The target is an alphaproteobacterial protein containing a flagellar basal body rod N-terminal domain. Its site is almost entirely helical, with nonpolar side chains bordered by charged ones.

Target sequence: MLDNLNILNLASAMARHAAARHQVISENIANADTSNYRAKDLEPFSEAYTRMAKQFNQTGDRSPFSGSEPPWRVNLIETPGMESPNGNNVSLEDQMMRSIETQGDHETATLIYKKSIDILRLAVRGRA

Starting minibinder: MSEEEKELFEKLKELAIILVKALKRFNVGPEIDEEELAEMIDRAKTVEQLMEILAAINEAFINADNPEEAMEVLKSKLQGFEEEEE

Backbone model:
């Protein structure tokens, strides 16, 4: 029953998305003074997951990852009122808020993954 | 209920509640009232009911073509548990 559910794949994808997003945010922060630098972020998880879930349903096996990473799309972001004369649009306050969100996302994904594994271990333990 | 079944029941309920909160947090599927769904899940009384809830949640986020219909199925299952309590 539980092994027919995509919960582990969902949690893994959520964790990988959050980790990748955190790296993009860290790069924005490191370039807060870089001329002509434009802040970036990953596409929303829901959009990427819908694309991956569609591929999974077509194959009927497991998440399509090609033994590597799902293709997270990176978008330029808007930071109204934060554009400097040198063309940089990084807002440290906005990036710190996004970093906090991403850390929470990763913690949520990790918790789902751990609890799912605990349930699977419990089910195996009850078998002779 | 055996101690092993009680432990499984408690862990499945925790997972279902956390999963509903995660769906809201990650914007997967239609907009939901996570507290309402969590309260409905908390009313489940058997491992089978919780497995049905998890299967319905899985269908809701996989069925990208009609997520609102999938969410209505989930709510119907949760409300149906109240009627089956007789």

All structures and binding effects described here are computed, not measured. Initially, binder helix 1 runs along target L122, I119, I112 and F45, forming salt bridges with R125, K115 and D105. Binder helix 3 meets target N6, L10 and Y49. Each candidate carries replacements in the binder and is compared with the parent, the best design so far.

The first candidate, L8R with I18S, has much lower predicted affinity. In helix 1, R8 still meets target L122, but S18 keeps only target K115 and loses L111. A small polar side chain probably covers this nonpolar patch poorly, although the new charge at position 8 may also contribute.

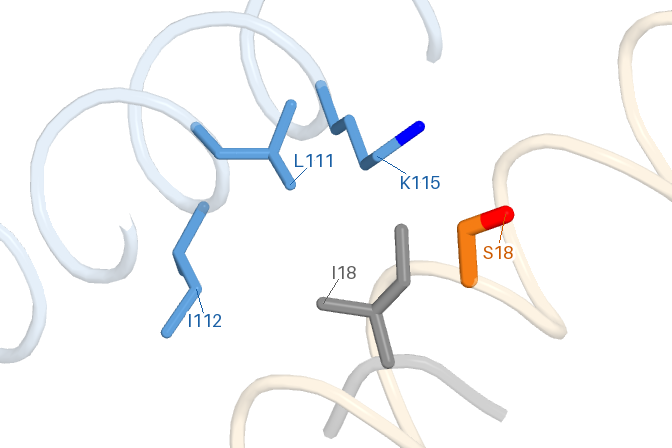
I18S beside target L111, I112 and K115, with the old side chain gray, the new one orange and target residues blue. Throughout, dashed lines are the polar contacts of just the one model drawn; some don't hold up in repeat predictions, and the text doesn't count them.

F26Y, I57L and I62A together make binding much less likely, by the model. Y26, in helix 1, gains a hydrogen bond to the target's D105 backbone but loses F45 and T108. In helix 3, A62 only grazes the target where isoleucine rested against N6, and position 57 makes no steady contact.

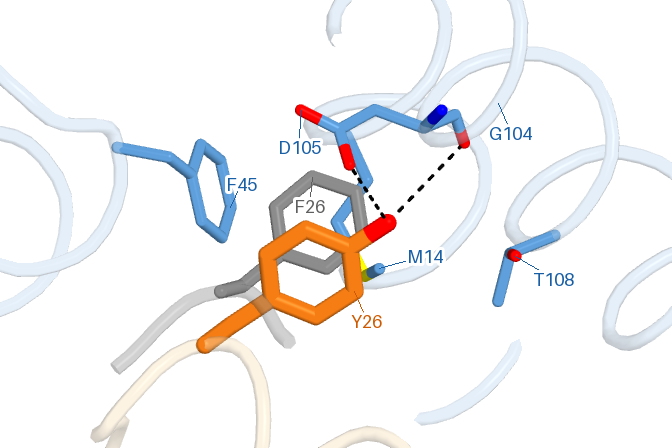
F26Y with target M14, F45, G104, D105 and T108.

With N58H and I62A, predicted affinity is higher, and this candidate becomes the parent. In helix 3, N58 touched target L5 and hydrogen-bonded to the N6 backbone. H58 instead lies against target N6, I7, L10 and Y49 and hydrogen-bonds to Y49, while A62 makes only light contact. The binder shifts, and its F61 gains target M14 and a backbone hydrogen bond to T50. A polar ring plausibly suits this mixed surface, though neither replacement is tested alone.

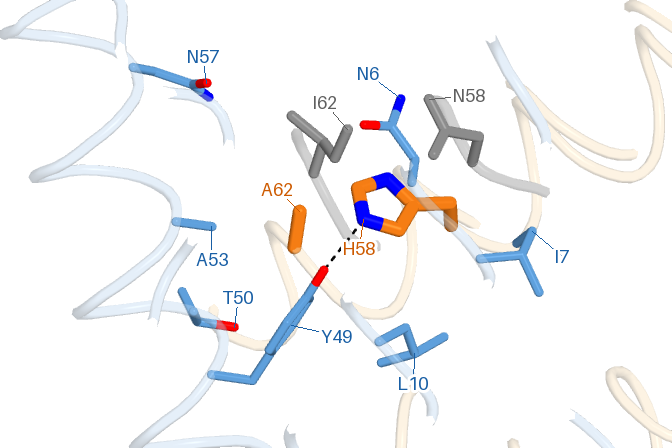
N58H and I62A with target N6, I7, L10, Y49, T50, A53 and N57.

Combining L12I, L15F and R25H sharply lowers predicted affinity, and the model cannot place the binder reliably. In the parent, these helix 1 leucines cover target I119, with L15 also reaching I7 and I112, and R25 pairs with target D105. Altered packing or loss of the long cation could each be responsible.

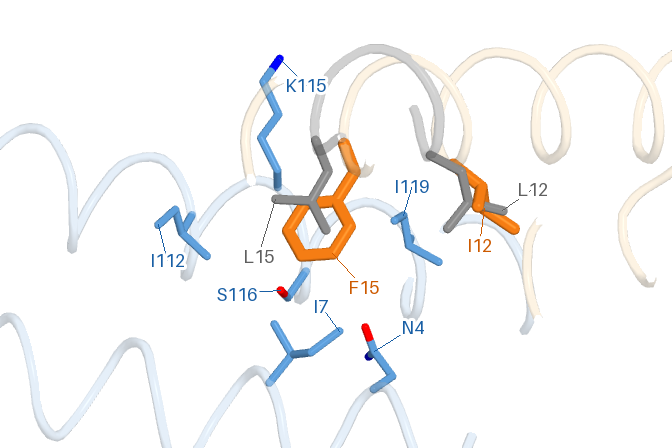
L15F and L12I with target N4, I7, I112, K115, S116 and I119.

The candidate carrying F26Y and G80E is far less likely to bind, by the model, and its placement is uncertain. The parent's F26 contacts target M14, F45 and D105, whereas G80, in helix 4, has no steady target contact. An indirect effect on the binder's fold is possible.

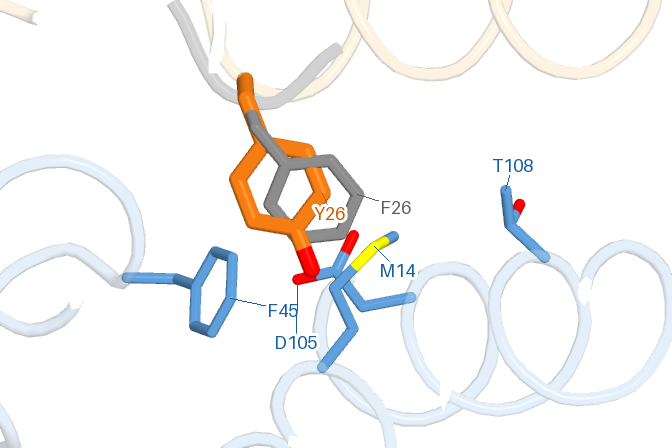
F26Y with target M14, F45, D105 and T108.

E4S with I18Q gives a large fall in predicted affinity. Binder position 4 only skims the target in either form. Q18 retains target L111 and K115 but loses I112, as does binder L19. As with serine, the result suggests that position 18 prefers a nonpolar side chain.

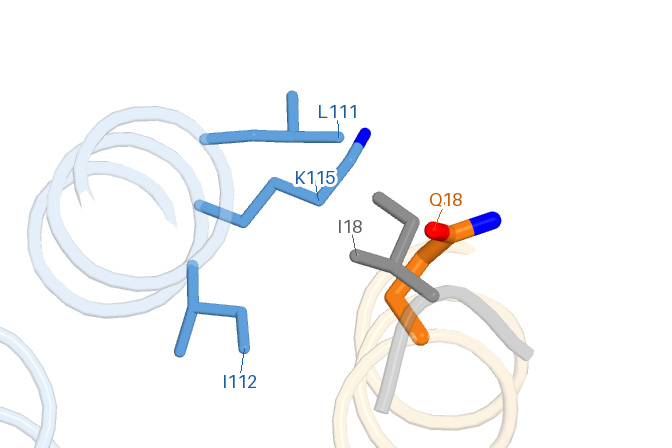
I18Q with target L111, I112 and K115.

For E14M, L19Q and F61R, predicted affinity is much lower. Binder position 14 loses its salt bridge with target K115, and Q19 keeps target I7 but not I112. R61 abandons the contacts that phenylalanine made with target L10, M14, Y49 and T50, and the binder shifts. Both charge pairing and hydrophobic cover are lost, so the cost cannot be assigned to one replacement.

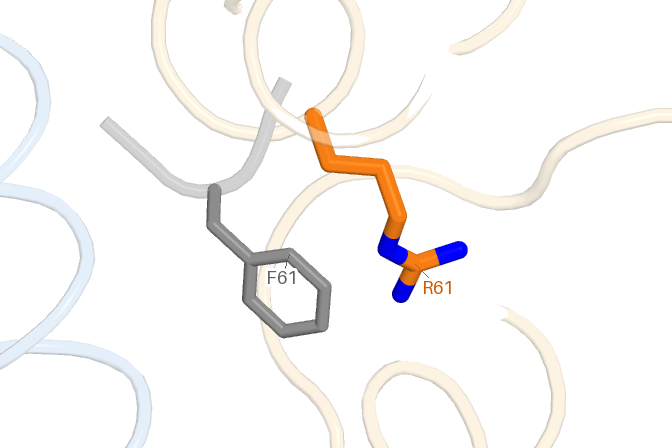
F61R, with the old binder laid onto the new pose and no target residue close enough to draw.

E7K, K11A and M51Q leave predicted affinity about the same, and the parent is retained. K7 still touches target L122, while A11 keeps target I119 but loses L122. In helix 3, Q51 only brushes target M1 and D3, against which methionine rested. These positions appear tolerant.

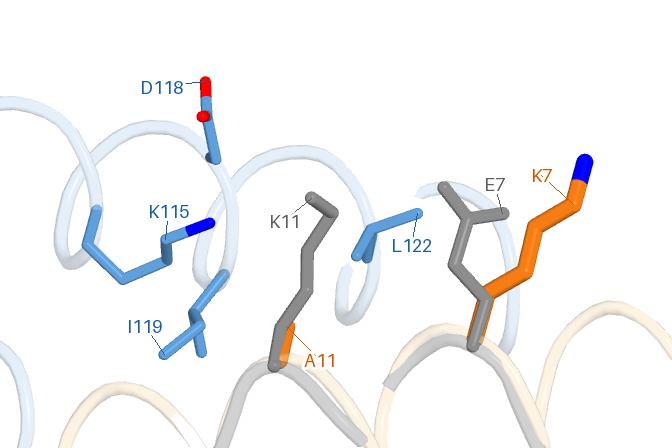
K11A and E7K with target K115, D118, I119 and L122.

Pairing L8I with M51Q makes the binder much less likely to bind, by the model. Position 8 moves from target I119 to L122 and A123, and Q51 has no steady contact. Binder H58 also loses its packing against target Y49. Because M51Q was tolerated in the previous candidate, suspicion falls on isoleucine, whose branching near the backbone may alter how helix 1 sits.

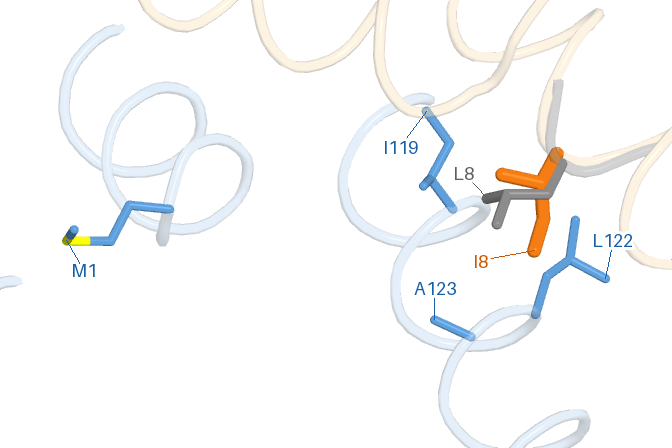
L8I with target M1, I119, L122 and A123.

Predicted affinity drops steeply with L15Y and N27W. Y15 keeps the leucine's partners and adds target K115, and W27, in a loop, newly reaches target S46. However, binder K11 loses target I119 and binder L19 loses target I7. The larger rings may displace neighbouring contacts.

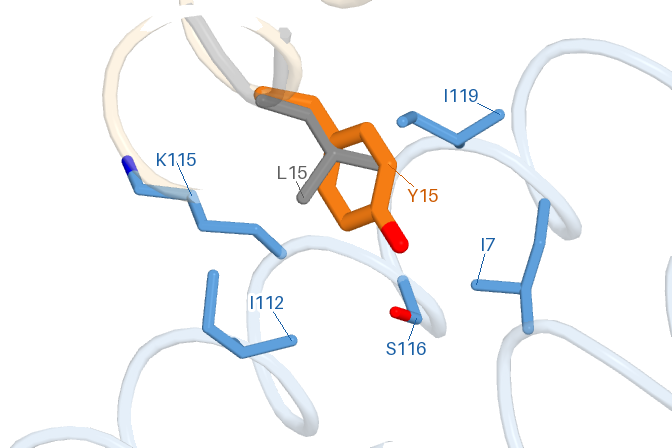
L15Y with target I7, I112, K115, S116 and I119.

F26Y with V73A produces essentially no change in predicted affinity, so the parent stays. Y26 keeps the phenylalanine's contacts with target M14, F45 and D105, and position 73, in helix 4, has no steady contact. Tyrosine thus appears acceptable here, suggesting that the earlier losses with F26Y depended on the accompanying replacements.

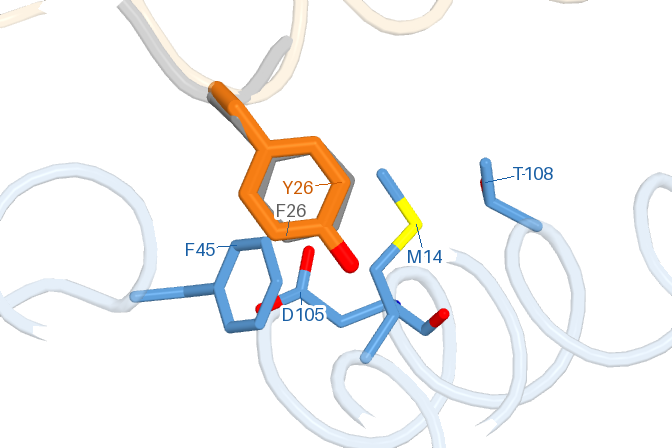
F26Y with target M14, F45, D105 and T108.

A62V and E83K yield a candidate with far lower predicted affinity. V62 grazes target Y49 and A53 much as alanine did, though no longer T50, and position 83, in helix 4, engages the target in neither form. The contacts do not explain a loss this large.

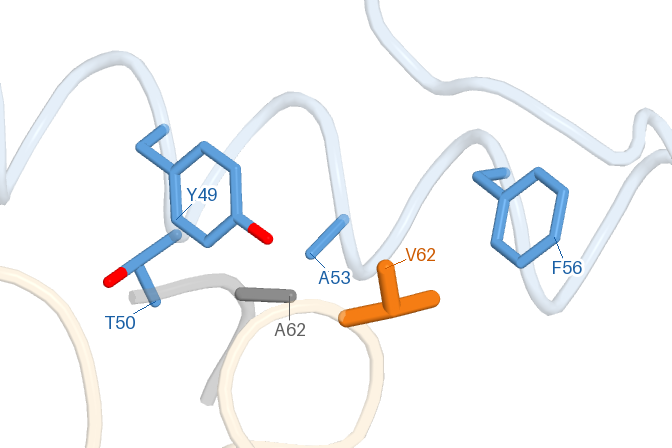
A62V with target Y49, T50, A53 and F56.

With L12M, R25K and N27Y, binding is much less likely, by the model. M12 still covers target I119, and Y27 lightly touches target S46. K25 preserves the salt bridge to target D105 but loses arginine's contact with G104 and its hydrogen bond to the E101 backbone. The binder shifts, and the K25 backbone bonds to target S46. Positive charge alone may be insufficient here.

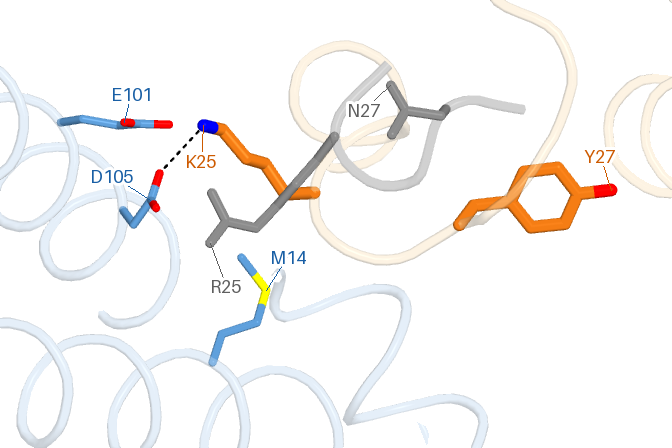
R25K and N27Y with target M14, E101 and D105, with the old binder laid onto the new pose.

F26Y, M51Q and P67A together raise predicted affinity, and all three pass into the new parent. Y26 keeps target M14, F45 and D105, Q51 loosens the contact with target M1 and D3, and binder R25 gains target T108. Position 67 has no steady target contact. Since F26Y and M51Q each appeared in neutral candidates, replacing proline may help by stabilising helix 4, but no candidate isolates that effect.

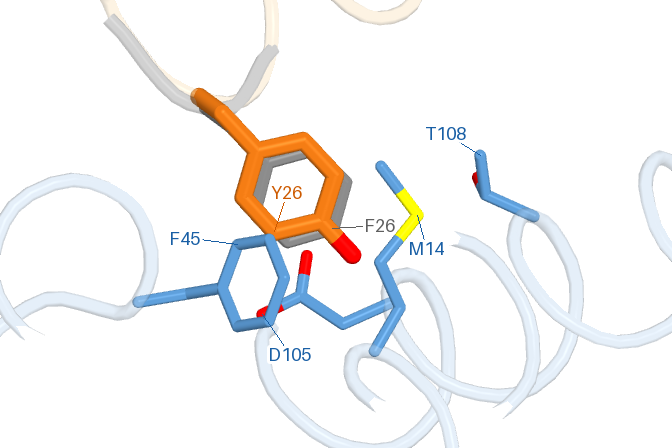
F26Y with target M14, F45, D105 and T108.

L8I with L12Q has much lower predicted affinity, and no dependable binding arrangement emerges. The parent's L8 and L12 rest on target L122 and I119, respectively. Glutamine would put a polar amide against a nonpolar side chain, and L8I has already accompanied a large loss.

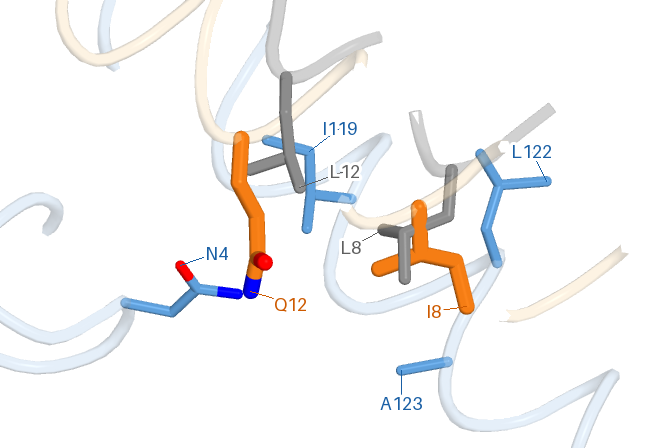
L8I and L12Q with target N4, I119, L122 and A123.

K11E, L12Q and D33E also make binding far less likely, by the model, leaving the binder's position unresolved. The parent's K11 and L12 both contact target I119, while loop residue D33 has no steady partner. The recurrence of L12Q suggests that I119 needs hydrophobic cover, though the charge reversal may contribute.

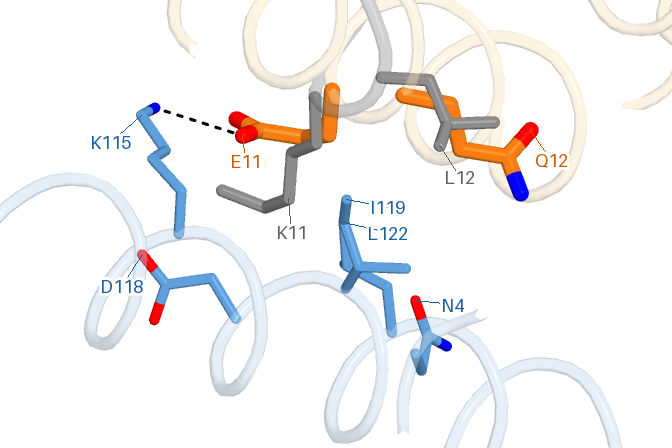
K11E and L12Q with target N4, K115, D118, I119 and L122.

The best design carries F26Y, M51Q, N58H, I62A and P67A. Its predicted affinity is much higher than that of the starting binder, and its interface is modelled with confidence.

Final sequence: MSEEEKELFEKLKELAIILVKALKRYNVGPEIDEEELAEMIDRAKTVEQLQEILAAIHEAFANADNAEEAMEVLKSKLQGFEEEEE

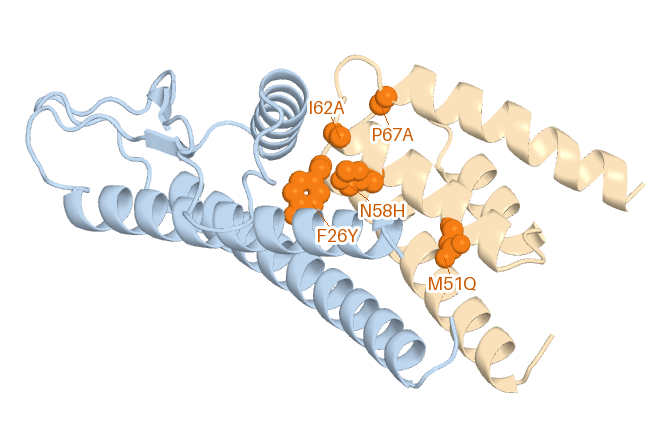
The final complex, with the target pale blue, the binder pale orange and side chains that differ from the start as orange spheres.

For this target, the predictions favor a binder helix whose aliphatic face, L8, L12, L15, I18 and L19, covers target L122, I119, I112, L111 and I7. Binder R25 supplies both a salt bridge to target D105 and a hydrogen bond to the E101 backbone, while binder E14 pairs with target K115. An aromatic ring at binder position 26, phenylalanine or tyrosine, suits target M14 and F45. On helix 3, the predictions favor H58 and F61 against target L10 and Y49, with alanine at position 62. Binder positions 7, 11 and 51 allow some variation. The changes to avoid, each inferred from combined replacements, are polar side chains at binder positions 12, 18, 19 and 61, isoleucine at 8, aromatic rings at 15 and shorter substitutes for R25.